Nanobody recognition of an SCP2 domain-containing protein

A tryptophan near the end of the chain marked one edge of the site on this SCP2 domain-containing protein from a Gemmatimonadota bacterium. The site also took in the preceding loop, the amino-terminal segment, and helices bearing both nonpolar and charged side chains.

Target sequence: MLQVLSLRGLLEAIAPELTERLRKAKQATGEIGLRVRGETVGLAWDGERLTVGEGKGDWVEIGQDGVMKMVLGLVPVEQVVEGEREDVAMLRAAFPVQGTATGVWG

Starting nanobody: QVQLVEYGGGSVQAGGYLRLSCVASGSISNFFAIGWYRQAPGKERELVASIIGGSFILYADSVKGRFTISRDNAKNTVYLQMNSLKPEDTAVYYCAARDRSYPTYFYWGQGTQVTVSS

All statements about binding rest on the scoring of computed structures, and nothing was measured. Residues are numbered sequentially along each chain, not by an antibody scheme, and all mutations were in the binder.

Initially, binder Phe32, Ile52 and Phe56 lay against the target's helices, CDR3 paired with the backbone of target Gly99 and Ala101, and the framework met target Trp105. This design was the first lead.

Ile52→Trp weakened predicted binding. The CDR2 isoleucine had rested on target Val71 and Leu72, and the mutant could not be placed reliably. The indole was probably too bulky for that space.

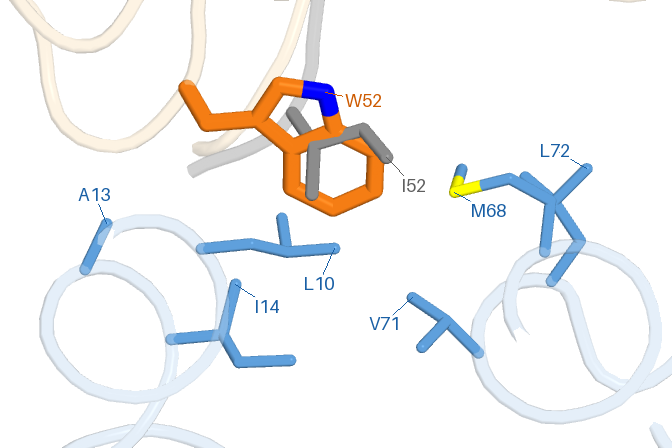
Ile52→Trp near target Met68, Val71 and Leu72, with the old side chain gray, the new one orange and target residues blue. Each close-up shows one of several predicted models, with close polar atoms joined by dashes; a bond that most other predictions lack is treated as absent in the text.

Phe32→Glu + Phe56→Lys + Arg98→His + Tyr102→Ile brought a large predicted loss. Binder Phe32 had covered target Ile14, Glu17 and Val71, and binder Phe56 target Val4, Gly9, Leu10 and Ala13. Charges would plausibly suit these mostly nonpolar patches poorly, but no dependable pose emerged to show it.

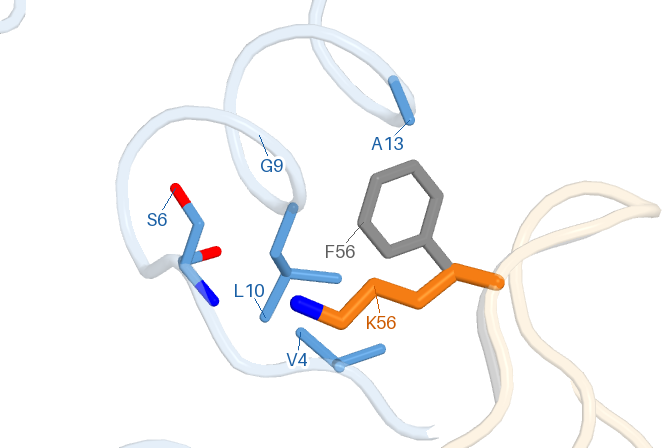
Phe56→Lys laid onto the earlier pose, beside target Val4, Gly9, Leu10 and Ala13.

Phe56→Met + Tyr107→Leu was disfavored by the calculation. It removed rings from the patch around target Leu10 and from target Ala101. The mutant's placement was uncertain, so neither change could be singled out.

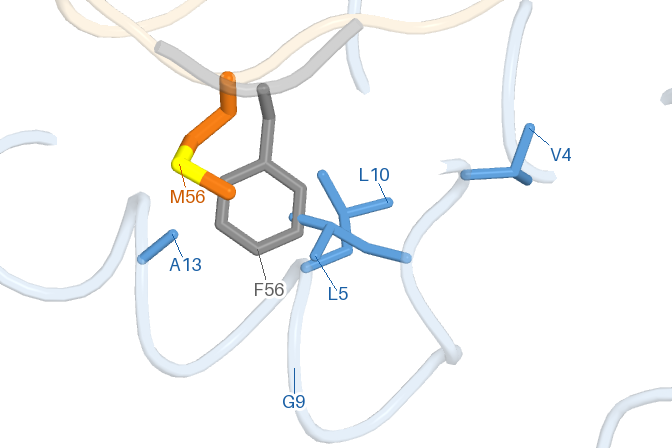
Phe56→Met beside target Gly9, Leu10 and Ala13.

Phe56→Tyr + Arg98→Glu + Tyr107→Phe gave a predicted gain and became the current lead. In CDR3, Arg98 had hydrogen-bonded to the backbone of target Val71 and Leu72, but sat near the like charge of target Arg21. Glutamate lay against target Leu72 and Gln98, while both rings largely kept their partners. Relief of repulsion was a likely contributor, though it was not isolated.

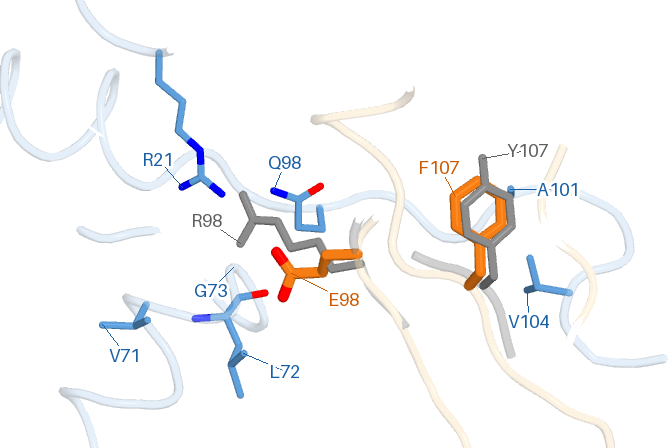
Arg98→Glu + Tyr107→Phe with target Arg21, Leu72, Gln98 and Ala101.

Gly53→Lys + Tyr59→Ile + Phe107→Leu left predicted binding about the same and was not retained. The new CDR2 lysine formed a salt bridge with target Glu17, but the pose shifted, binder Arg100 stopped packing against that glutamate, and binder residue 107 left target Ala101. Gains and losses may have cancelled.

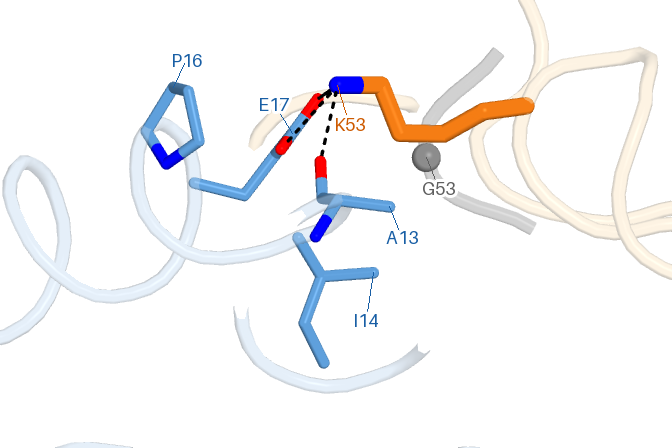
Gly53→Lys near target Ala13, Ile14 and Glu17.

With Thr104→Asn + Tyr105→Glu, predicted binding was stronger, and this mutant became the current lead. Both new CDR3 residues made backbone hydrogen bonds to target Gln98, whereas the threonine had paired with target Gly99. Farther away, binder Tyr56 gained a hydrogen bond to the backbone of target Ser6. Packing against target Ala101 was lost, however, so the contacts explained the gain only partly.

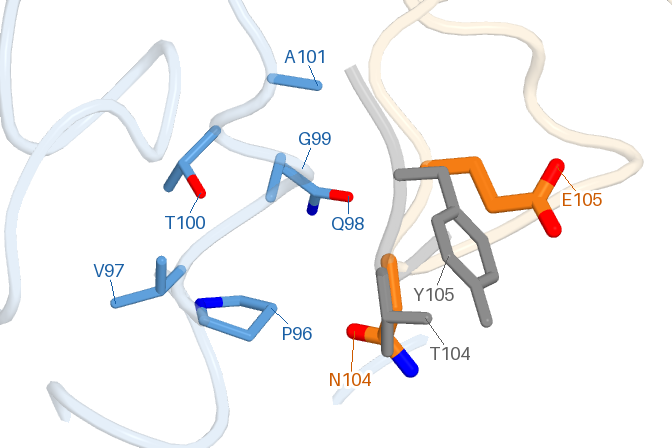
Thr104→Asn + Tyr105→Glu along target Pro96 to Ala101.

Ser55→Phe + Asn104→Ala + Phe106→Asn was strongly disfavored by the calculation. Binder Phe106 had spanned target Leu74, Gln98 and Gly99, whereas asparagine reached only the glutamine. Binder residue 104 also lost its hydrogen bond. The new ring at 55 met target Ala13, evidently without compensating.

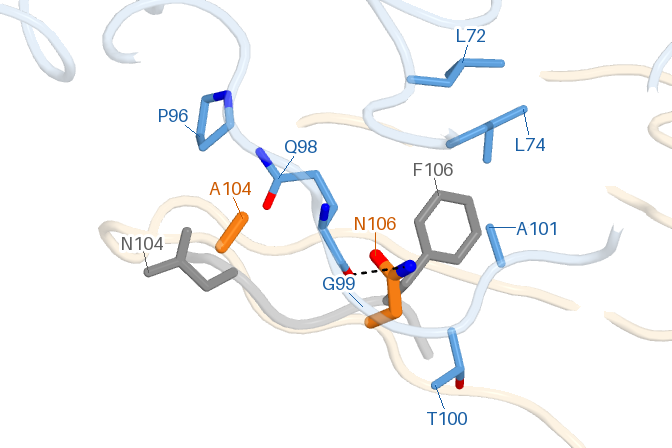
Phe106→Asn + Asn104→Ala near target Leu74, Gln98 and Gly99.

Ile52→Val + Arg100→Asn produced a predicted loss. The shorter valine only grazed target Val71 and Leu72, and the neutral asparagine gave up a CDR3 salt bridge to target Glu17. Either could have been responsible.

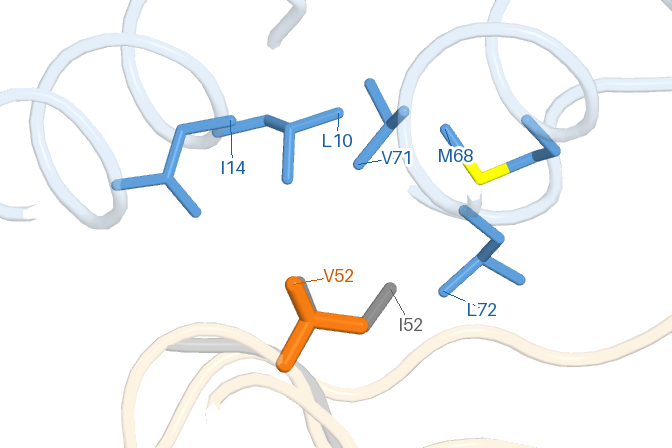
Ile52→Val facing target Ile14, Val71 and Leu72.

For Arg100→Asn + Phe107→Tyr, predicted binding was weaker. The tyrosine touched target Ala101, but the salt bridge to target Glu17 again disappeared, suggesting that the ion pair was useful in this lead.

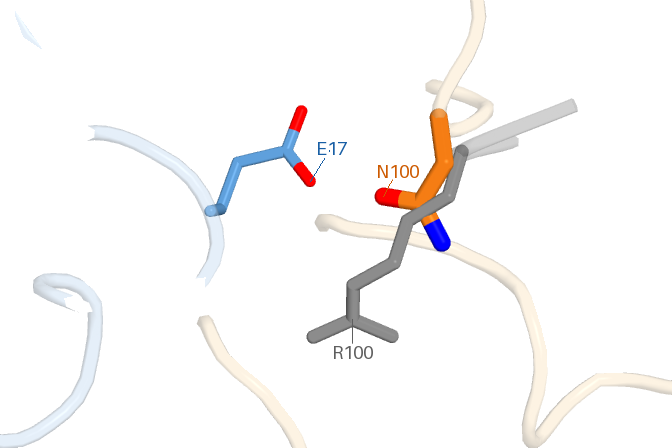
Arg100→Asn opposite target Glu17.

Tyr56→Ile + Glu98→Val + Arg100→Asn caused a large predicted loss. The replaced residues had hydrogen-bonded to the backbone of target Leu5 and Ser6, leaned on target Leu72 and Gln98, and paired with target Glu17, respectively. No trustworthy pose was found, perhaps because several supports went at once.

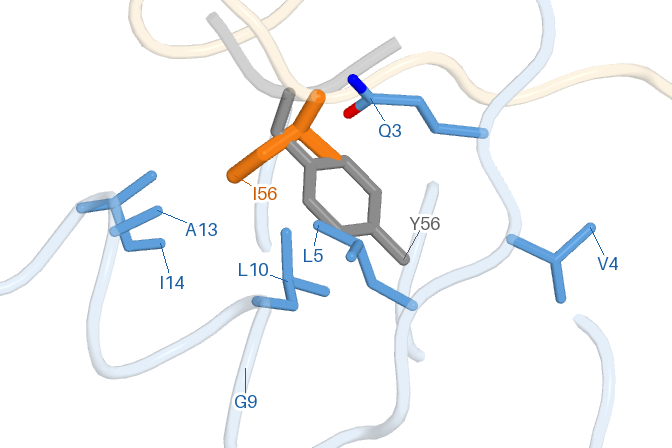
Tyr56→Ile among target Leu5, Gly9, Leu10 and Ala13.

Phe32→Tyr + Ile52→Val + Ile57→Pro + Tyr102→Gly was favored by the calculation and became the current lead. The CDR1 tyrosine kept the old ring's contacts and added a hydrogen bond to the backbone of target Val71. Valine now sat against target Ile14, Val71 and Leu72, while binder residues 57 and 102 had no lasting partners, although they may have altered loop shape. Binder Arg100 lost its salt bridge, which was thus dispensable in this setting.

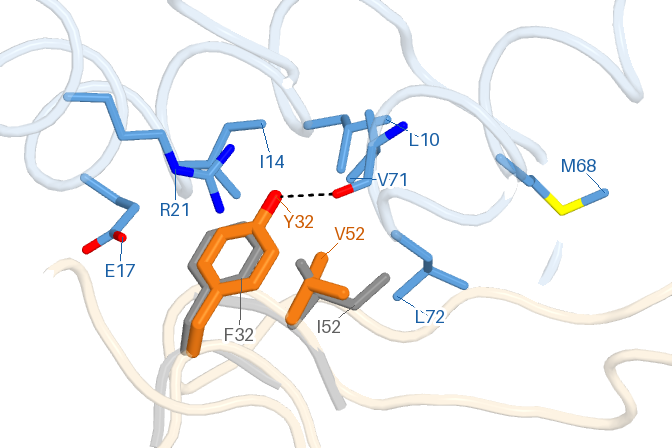
Phe32→Tyr + Ile52→Val with target Ile14, Glu17, Val71 and Leu72.

Ser101→Gly strengthened predicted binding and was carried into the current lead. The serine had only brushed target Glu17 and Lys24. Glycine hydrogen-bonded to both through its backbone, and binder Gly102 also bonded to the glutamate. Glycine's conformational freedom probably let the CDR3 main chain approach these charged residues.

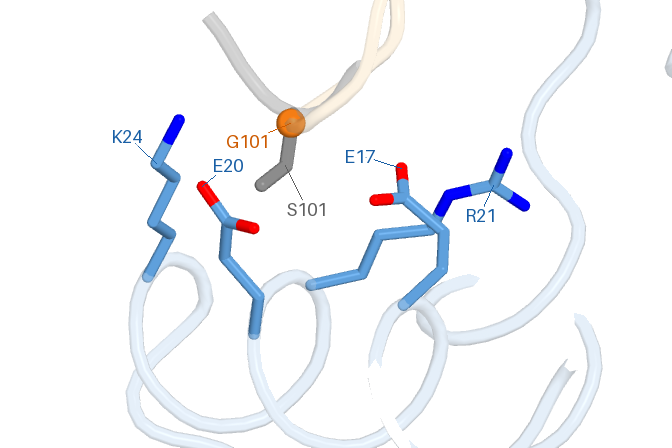
Ser101→Gly beside target Glu17, Glu20, Arg21 and Lys24.

Tyr56→Leu + Glu105→Thr led to a predicted loss. Leucine still met target Leu10 and Ala13, but lost target Gly9 and had no hydroxyl to offer target Ser6. Threonine gave up the glutamate's contact with target Gly99 and Thr100.

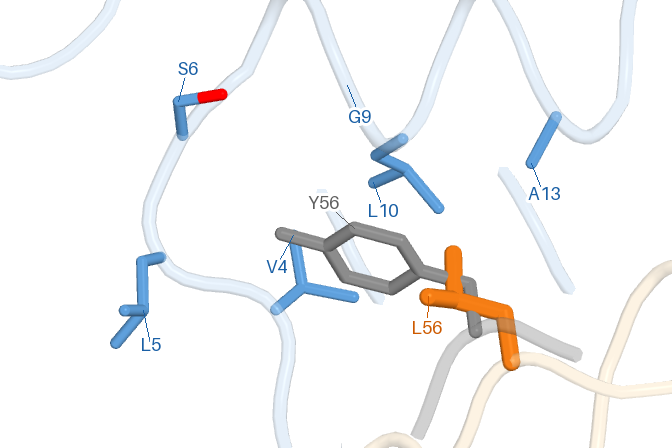
Tyr56→Leu near target Ser6, Gly9, Leu10 and Ala13.

Ala33→Trp + Phe106→Val was disfavored by the calculation. The CDR1 tryptophan reached target Leu72, but binder Glu98 lost that contact, and valine fell short of target Leu74. As with asparagine earlier, a smaller residue at 106 seemed a poor substitute for the ring.

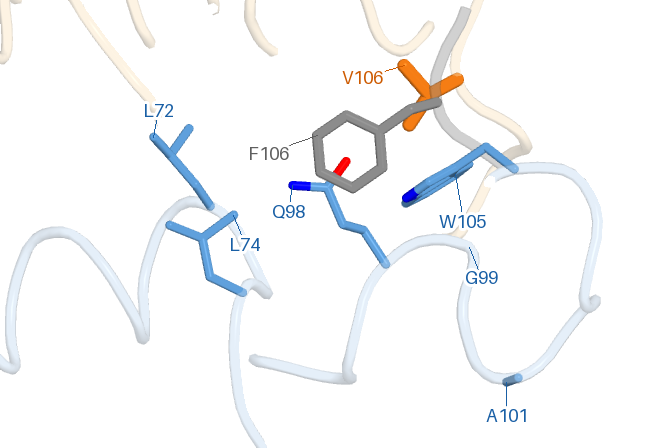
Phe106→Val with target Leu74, Gln98 and Gly99.

Glu98→Arg + Asp99→Asn made predicted binding much weaker. Arginine gained a salt bridge to target Glu17 and a hydrogen bond to target Gln98, yet again sat near target Arg21, and binder Gly102 and Asn104 lost backbone bonds. Binder residue 99 had no steady partner in either form. Repulsion and a disturbed loop may have outweighed the new bonds.

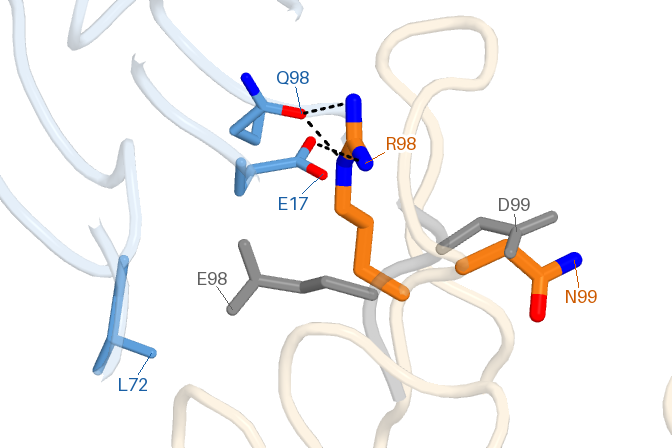
Glu98→Arg + Asp99→Asn near target Glu17, Leu72 and Gln98.

Tyr32→Leu + Val52→Phe + Glu105→Ser resulted in a large predicted loss. Leucine lost both packing and hydrogen bonding with target Val71. Phenylalanine touched target Leu10, Met68, Val71 and Leu72, but the binder moved, and its Leu47, Ser50 and Leu58 all left target Leu72. The ring may have acted as a wedge.

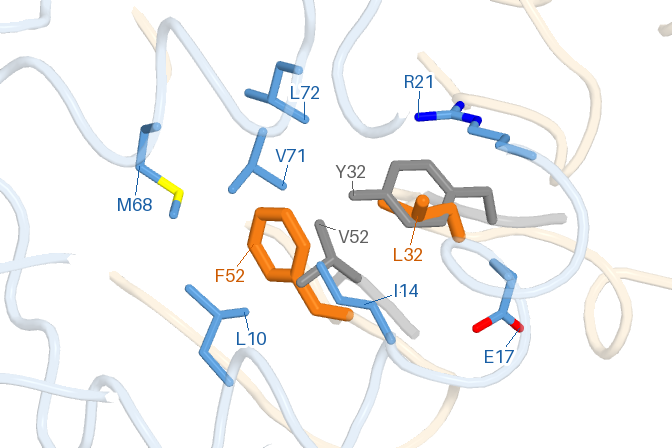
Val52→Phe + Tyr32→Leu against target Ile14, Met68, Val71 and Leu72.

Tyr32→Ser + Gly101→Val + Gly102→Ser + Glu105→Asp was heavily disfavored by the calculation. Serine at 32 no longer covered target Ile14 and Val71, the glycines' backbone bonds to target Glu17 and Lys24 vanished, and aspartate scarcely reached the target. The loss could not be apportioned among them.

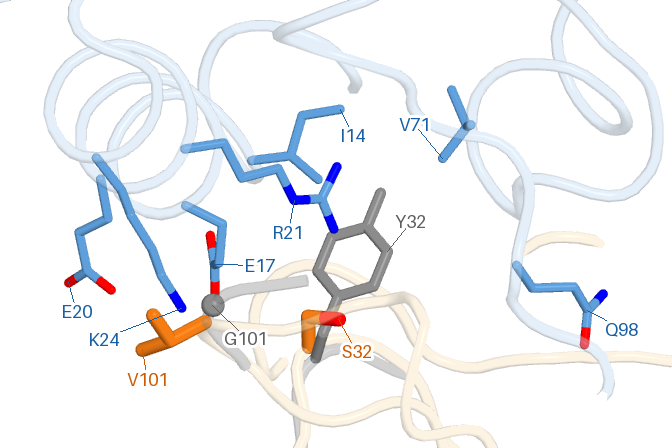
Tyr32→Ser + Gly101→Val with target Ile14, Glu17, Lys24 and Val71.

The best design was the lead established by Ser101→Gly, with a confidently modelled interface and far stronger predicted binding than the start. It carried Phe32→Tyr + Ile52→Val + Phe56→Tyr + Ile57→Pro + Arg98→Glu + Ser101→Gly + Tyr102→Gly + Thr104→Asn + Tyr105→Glu + Tyr107→Phe.

Final sequence: QVQLVEYGGGSVQAGGYLRLSCVASGSISNFYAIGWYRQAPGKERELVASIVGGSYPLYADSVKGRFTISRDNAKNTVYLQMNSLKPEDTAVYYCAAEDRGGPNEFFWGQGTQVTVSS

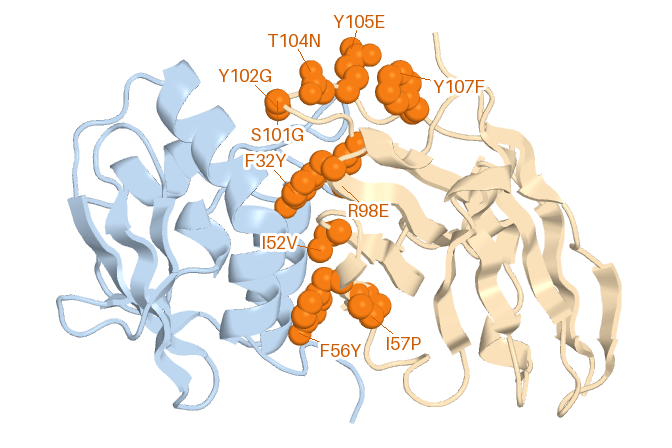
The final complex, with the target pale blue, the binder pale orange and side chains that differ from the start as orange spheres.

Overall, the predictions favored aromatic binder residues on the nonpolar patches: Tyr32 over target Ile14 and Val71, Tyr56 over target Gly9, Leu10 and Ala13, and Phe106 against target Leu74. Both tyrosines also bonded to the target's backbone. A compact aliphatic residue suited binder position 52, while the unchanged framework covered target Met68, Leu72 and Trp105. In CDR3, the calculations preferred glutamate at 98 and glycine at 101, alongside Gly102, Asn104 and Glu105, with the main chain engaging target Glu17, Lys24 and Gln98. They disfavored mutants with bulk at 52, nonaromatic residues at 32, 56 or 106, or a positive charge at 98 near target Arg21. Only the benefit of Gly101 and the cost of Trp52 were computed in isolation, so the other preferences remained inferences from combined mutations.